The binder covers a largely helical face of an acyl carrier protein from Actinomycetota, where a small hydrophobic patch is ringed by acidic side chains. Every structure and outcome described here is a computed prediction, with no binding measurements behind it.

Target sequence: MTTSSDLAQRLLELTAEQLSVAPAQLVRDAGLVTDLGLDSLAAIEWGMAIEDAFGLSLPEDALERVSTYGEVEELVHRLARAQG

Starting binder: SLKEKIKEYIKIAEYFIEEFKEHRRIRKYFEYIYRQLSEKGELPPKDFLEKFSERLEEYRKEGDGVSKELIDEAMDFLKILLAQ

The target's patch consists of L41, I44 and M48, with S40 beside it and D39, E45, E51, D52, E60, D61 and E64 around it. The binder, an 84-residue miniprotein, meets it with helices 2 and 3. Each mutant is made from, and compared with, the best design so far, called the incumbent. Substitutions always refer to the binder.

## Mutant 1: R24K

R24, on binder helix 2, lies against the target's M48, hydrogen-bonds to its backbone and forms salt bridges with E51 and D52. With lysine here, predicted affinity decreases sharply. K24 keeps the M48 contact and the D52 bridge but loses the backbone bond and E51, and nearby binder residues lose contacts too. Arginine's branched guanidinium can probably serve several partners at once in a way that lysine's single amino group cannot.

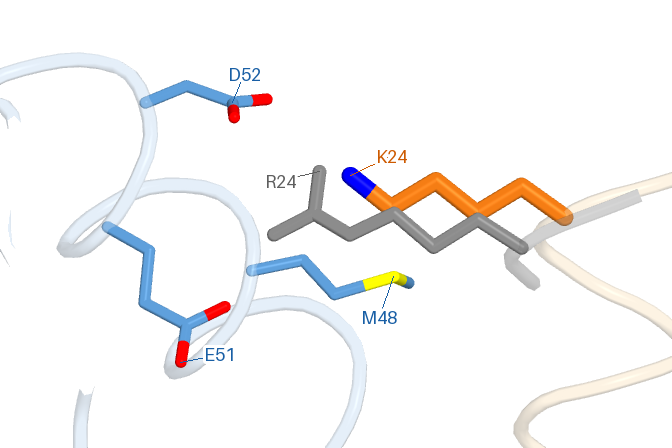
R24K beside the target's M48, E51 and D52, with the old side chain in gray, the new one in orange and target residues in blue. These views use one predicted model apiece and draw its polar contacts as dashes; the text goes by what most predictions agree on, which may be fewer bonds.

## Mutant 2: R24K, R35N, F48V, K51R

R24K returns with three companions. The binder's R35 pairs with the target's E60 and E64, while on helix 3 its F48 covers S40, L41 and I44 and its K51 pairs with D39. Predicted affinity decreases steeply, and the binder cannot be placed reliably on the target. R24K was already costly alone, so the share of the others is unknown.

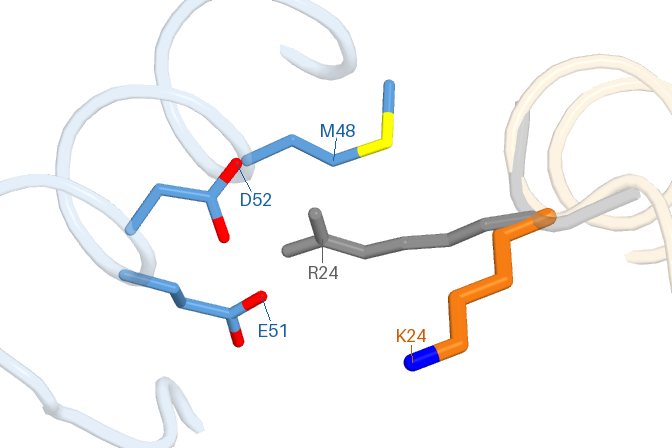
R24K near the target's M48, E51 and D52, with the mutant overlaid on the incumbent's pose.

## Mutant 3: E31S

E31 sits on binder helix 2 and makes no lasting contact with the target. Serine increases predicted affinity, and this mutant becomes the incumbent. S31 only grazes the target's E60, but the binder's K28 gains a salt bridge to that glutamate. Removing a negative charge near an acidic loop plausibly eases repulsion and frees K28 to pair across the interface.

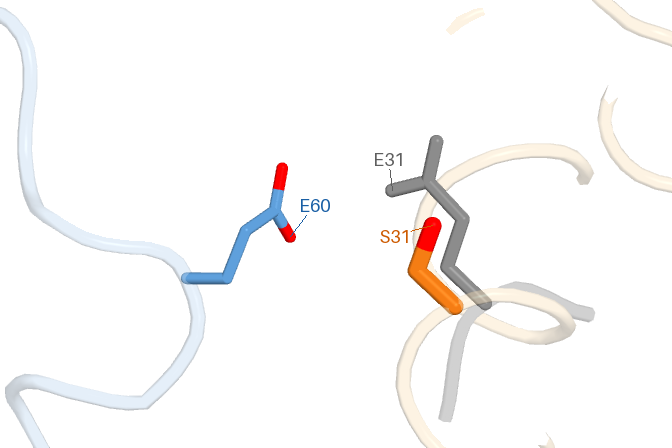
E31S and the target's E60.

## Mutant 4: A13T, R25Y, Y29Q, R35F

A13, on binder helix 1, has no target partner. R25 touches the target's M48 and pairs with E45, Y29 rests on L41 and I44 and hydrogen-bonds to E45, and R35 bridges to E60 and E64. The result is a large decrease in predicted affinity, with no dependable binding mode. Losing two positive charges and a central ring together may be too much, though no single substitution can be blamed.

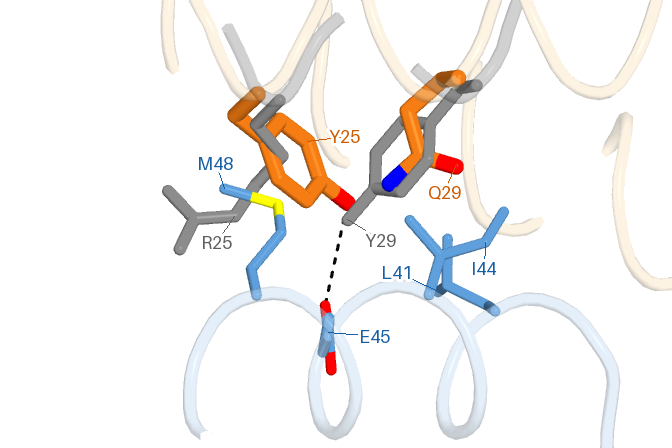
R25Y and Y29Q by the target's L41, I44, E45 and M48.

## Mutant 5: R27T, K28R, Y32N, R35Y

All four sit on binder helix 2. R27 and R35 pair with the target's E60, and R35 also with E64. K28 lies across I44 and M48 and bridges to E51 and E60, while Y32 contacts I44 and hydrogen-bonds to S40.

Predicted affinity decreases heavily. None of the new residues forms a salt bridge with E60, R28 leaves I44, and N32 no longer reaches S40. New bonds to D61 and E64 apparently fail to offset these combined losses.

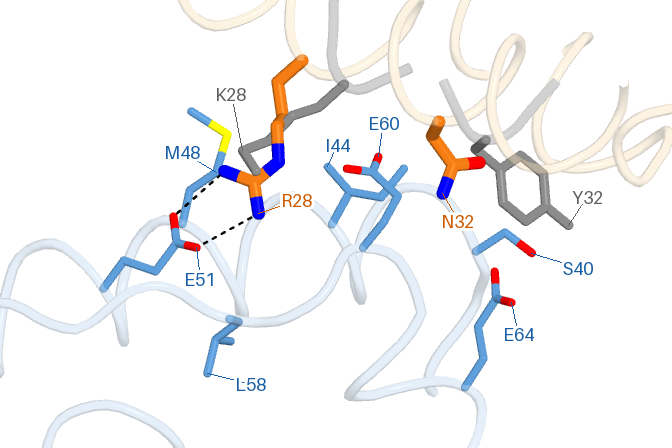
K28R and Y32N among the target's S40, I44, M48, E51, L58, E60 and E64.

## Mutant 6: Y29Q, Q36K

The binder's Y29 covers the target's L41 and I44 and hydrogen-bonds to E45, whereas Q36 has no regular partner. Together these substitutions decrease predicted affinity by a wide margin. Q29 still touches L41 and I44 but loses the hydrogen bond, and K36 finds no partner. A flexible amide is probably a poor substitute for a ring on this hydrophobic patch, although Q36K may contribute.

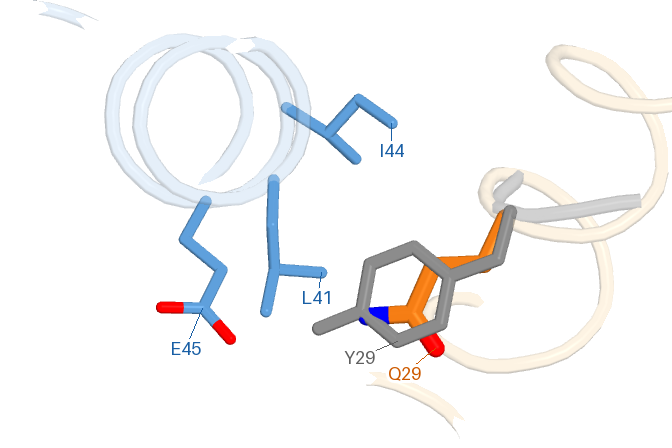
Y29Q with the target's L41, I44 and E45.

## Mutant 7: R35H

The binder's R35 lies along the target's E60 and D61 and forms salt bridges with E60 and E64. Predicted affinity decreases with histidine. H35 stays against the loop and hydrogen-bonds to D61, but both bridges go, as does the one from the binder's K28 to E60. Although the binder's K40 picks up E64, a shorter, mostly neutral side chain seems less suited to this acidic cluster.

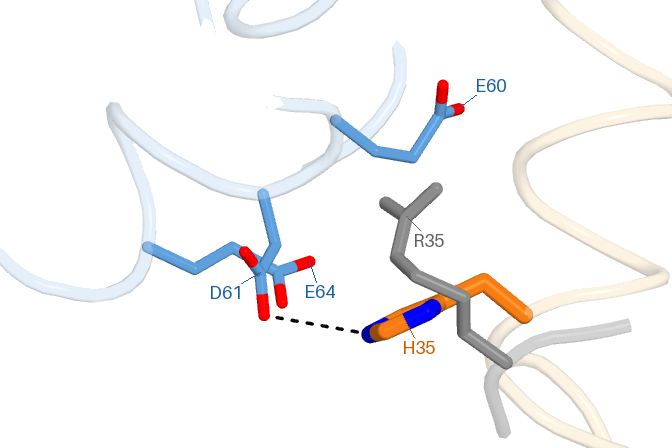
R35H near the target's E60, D61 and E64.

## Mutant 8: Y29F

This substitution removes the hydroxyl through which the binder's Y29, seated on the target's L41 and I44, bonds to E45. Predicted affinity is essentially unchanged, and the incumbent stays. F29 contacts L41, I44 and E45 without a hydrogen bond, which suggests that the ring supplies most of this position's value.

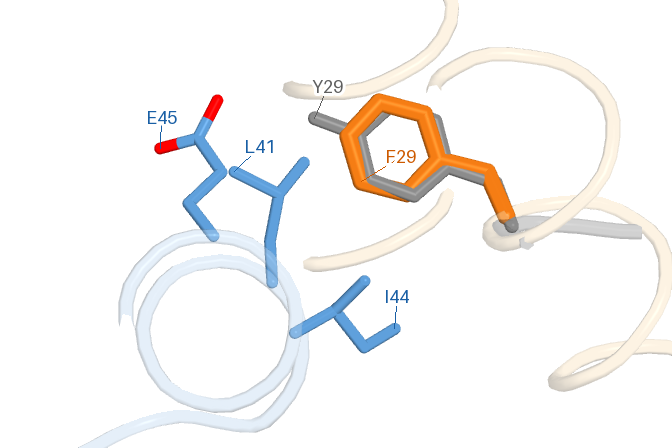
Y29F against the target's L41, I44 and E45.

## Mutant 9: K28H, R35A, D47E, F48Y

The binder's K28 spans the target's I44 and M48 and pairs with E51 and E60, and R35 pairs with E60 and E64. D47 sits near the similarly charged D39, and F48 covers S40, L41 and I44.

A large decrease in predicted affinity follows. H28 and Y48 preserve the packing, but H28 forms no salt bridges, A35 loses touch with the target, and E47 still faces D39. Lost charge pairing is a likely cause, though the effects cannot be separated.

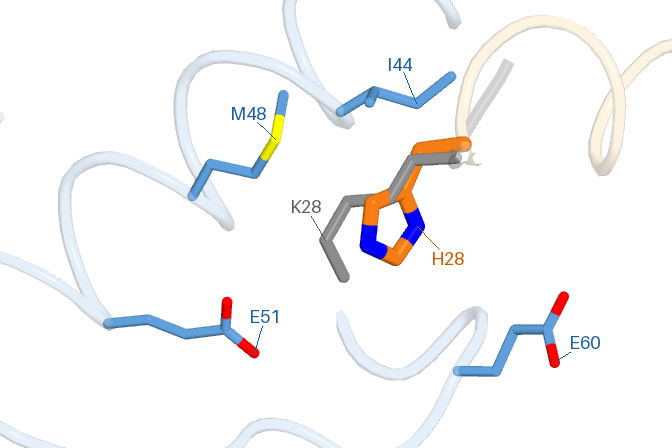
K28H with the target's I44, M48, E51 and E60.

## Mutant 10: R25P, D47N

R25, early in binder helix 2, touches the target's M48 and pairs with E45, while D47 on helix 3 holds a negative charge near the target's D39. Predicted affinity increases, and both substitutions enter the incumbent.

P25 keeps the M48 contact and gives up E45, against which the binder's Y29 now settles. N47 just brushes D39. Asparagine should relieve charge repulsion, and proline is often well tolerated in a helix's first turn, but either could account for the gain.

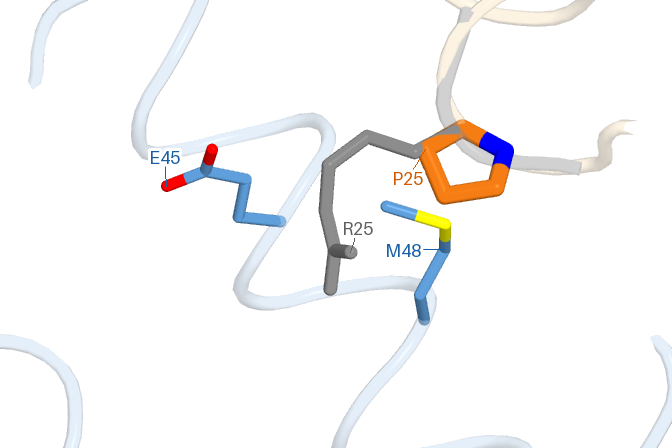
R25P beside the target's E45 and M48.

## Mutant 11: E4L, K61E

Neither E4 on binder helix 1 nor K61 on helix 3 engages the target. Predicted affinity stays about level, so the pair is not kept. The new side chains also remain out of contact, and the small shifts at the binder's Y29 and R35 have no evident net effect.

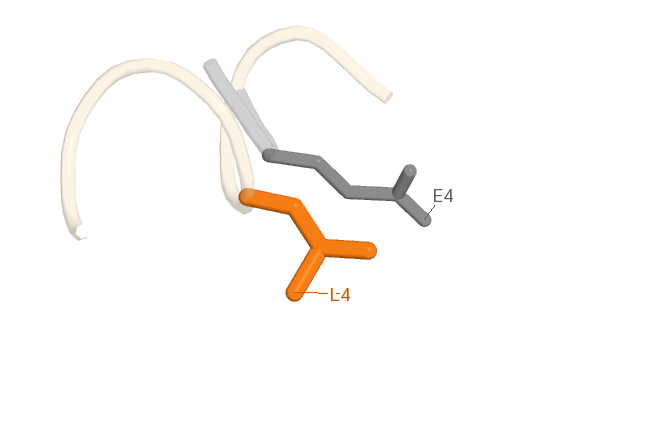
E4L, with no target residue close enough to draw.

## Mutant 12: K21R, E54K

The binder's K21, in a loop, and E54, on helix 3, both lack target partners. There is no appreciable change in predicted affinity, and the incumbent stands. Neither replacement engages the target. Extra positive charge apparently does little by itself, even against this acidic surface.

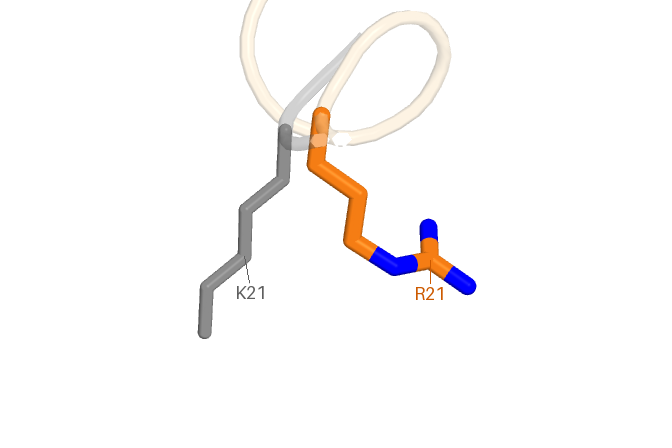
K21R, with no target residue within drawing range.

## Mutant 13: R35K, R55T

In the incumbent, R35 bridges to the target's E64, and R55 on helix 3 bridges to E45. Replacing both decreases predicted affinity greatly. K35 switches to D61, and T55 makes no stable contact. Since R25P has already removed one salt bridge to E45, losing the one from R55 may be especially costly, but the lysine could also be responsible.

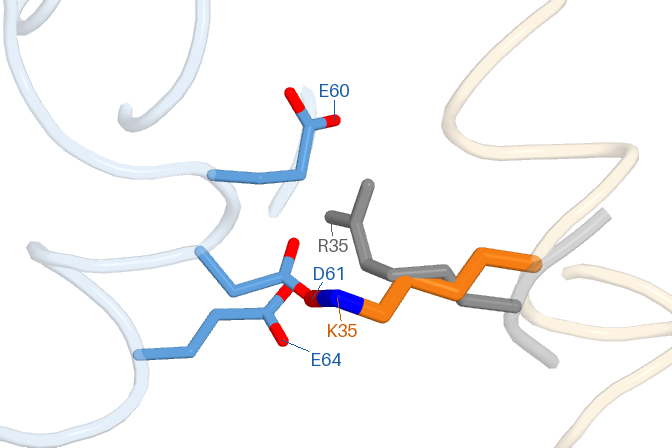
R35K near the target's E60, D61 and E64.

## Mutant 14: P25V, Y32T

The binder's P25 rests against the target's M48, and Y32 lies over S40 and I44, hydrogen-bonding to S40. Predicted affinity decreases drastically, and no trustworthy complex emerges. Both replacements are beta-branched, which helices tend to disfavor, and threonine lacks tyrosine's reach. Either or both could be at fault.

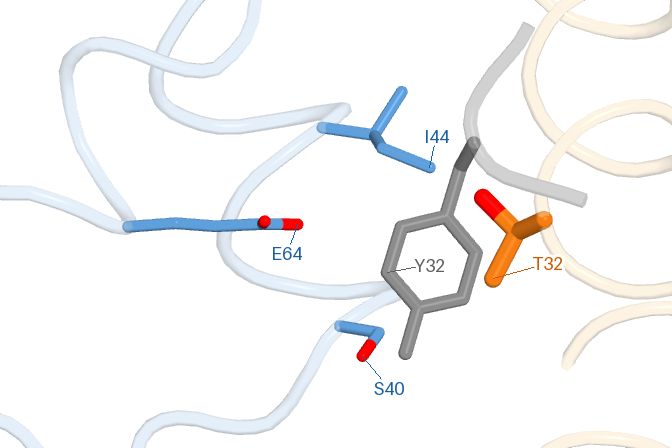
Y32T with the target's S40, I44 and E64.

## Mutant 15: I33V, P45S, E62K, M75L

These binder positions lie in helix 2, a loop, helix 3 and helix 4 respectively, and none has a consistent target contact. The combination increases predicted affinity and becomes the incumbent. The new residues also stay off the target, though the binder's R55 gains contact with L41. A subtle adjustment of the helical bundle is possible, but the contacts do not really explain the gain.

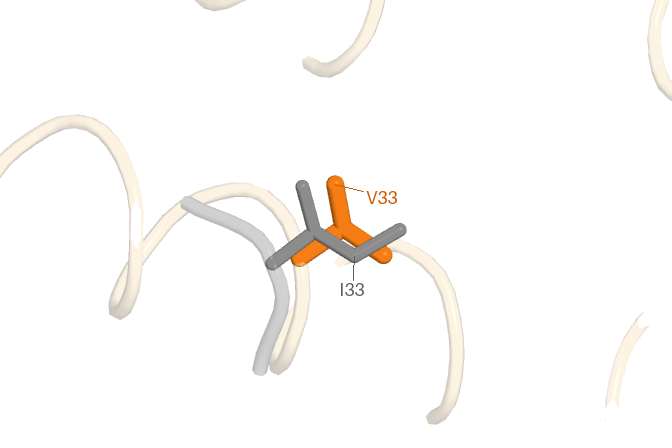
I33V, with no target residue near enough to show.

## Mutant 16: Y32F, K51F

The binder's Y32 contacts the target's I44 and hydrogen-bonds to S40, while K51 touches L41 and pairs with D39. With phenylalanine at both, predicted affinity decreases substantially. F32 retains its packing and F51 meets L41 and E45, but both polar links disappear. The binder's R24 also loses its backbone bond, and Y29 some of its packing. At least one of the removed polar groups probably helps hold the interface in register.

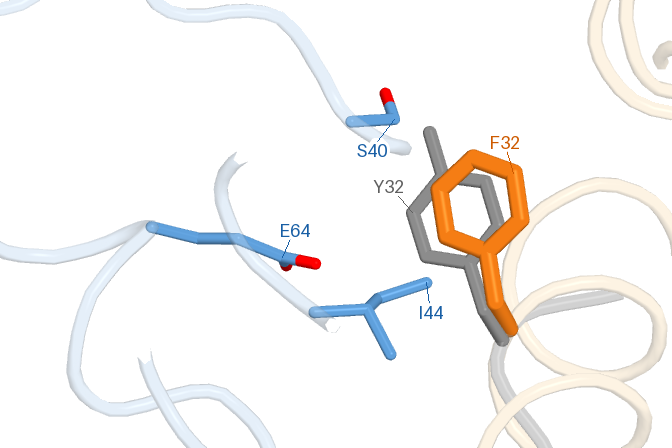
Y32F by the target's S40, I44 and E64.

## Mutant 17: Y29H

The binder's Y29 now contacts the target's L41, I44, E45 and M48, and hydrogen-bonds to E45. Histidine decreases predicted affinity. H29 keeps the hydrogen bond but no longer reaches M48, and the binder's R55 leaves L41. Taken with the neutral Y29F and the mutants carrying Y29Q, this suggests that a large, mostly nonpolar ring matters more than the bond.

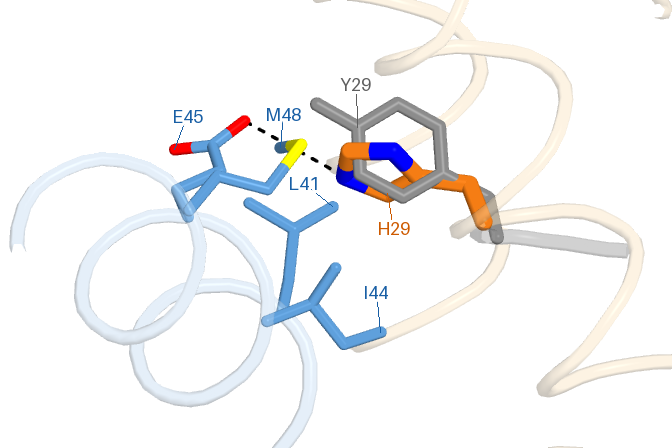
Y29H against the target's L41, I44, E45 and M48.

## Mutant 18: P25I

The binder's P25 touches only the target's M48. On changing it to isoleucine, predicted affinity decreases strongly. I25 also touches M48, so the contacts offer no explanation. Proline may suit the local backbone better than a beta-branched residue does, which would also fit the mutant carrying P25V.

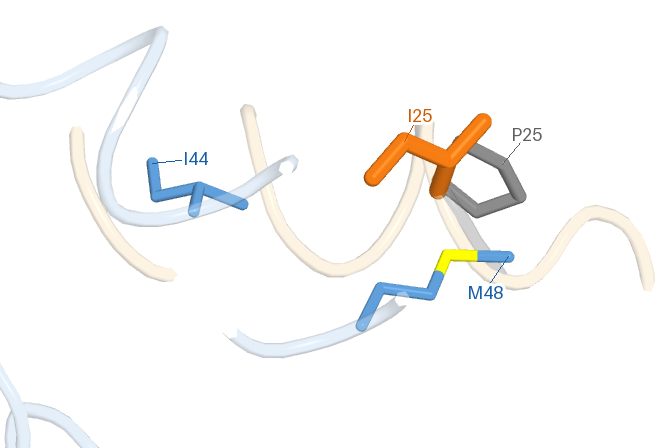
P25I beside the target's I44 and M48.

## What this target wants

The best design is mutant 15, which carries R25P, E31S, I33V, P45S, D47N, E62K and M75L. Its predicted affinity is far above that of the starting binder, and its interface is modelled with confidence.

Final binder: SLKEKIKEYIKIAEYFIEEFKEHRPIRKYFSYVYRQLSEKGELPSKNFLEKFSERLEEYRKKGDGVSKELIDEALDFLKILLAQ

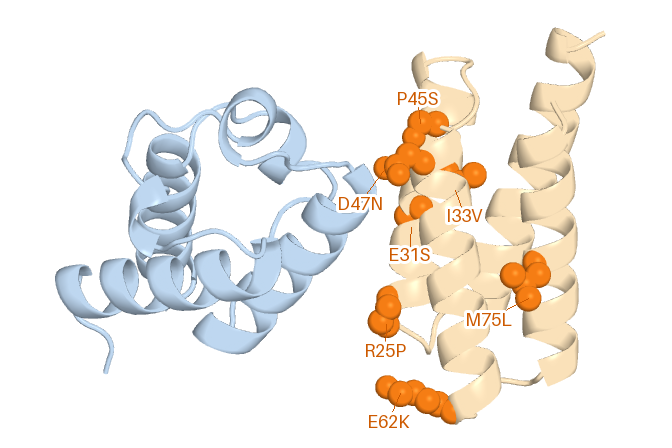
The final complex, with the target in pale blue, the binder in pale orange and side chains that differ from the start as orange spheres.

The predictions favor aromatic binder residues at 29, 32 and 48 over the target's S40, L41 and I44. Tyrosine or phenylalanine serves at 29. Y32, with its bond to S40, and F48 are the safer choices at the other two, though neither was changed alone. Around the target's M48, they favor P25 and K28, and especially R24, which also ties together E51 and D52.

On the acidic rim, the predictions favor positive side chains with a definite partner: the binder's R35 for the target's E64, K51 for D39 and R55 for E45, the last two supported only by combined substitutions. They also favor neutral residues where the binder approaches a carboxylate, as with S31 near E60 and probably N47, which hydrogen-bonds to D39 in the final model. They argue against lysine at 24, beta-branched residues at 25, smaller polar residues at 29 and histidine at 35, and give little reason to add positive charge that has no partner.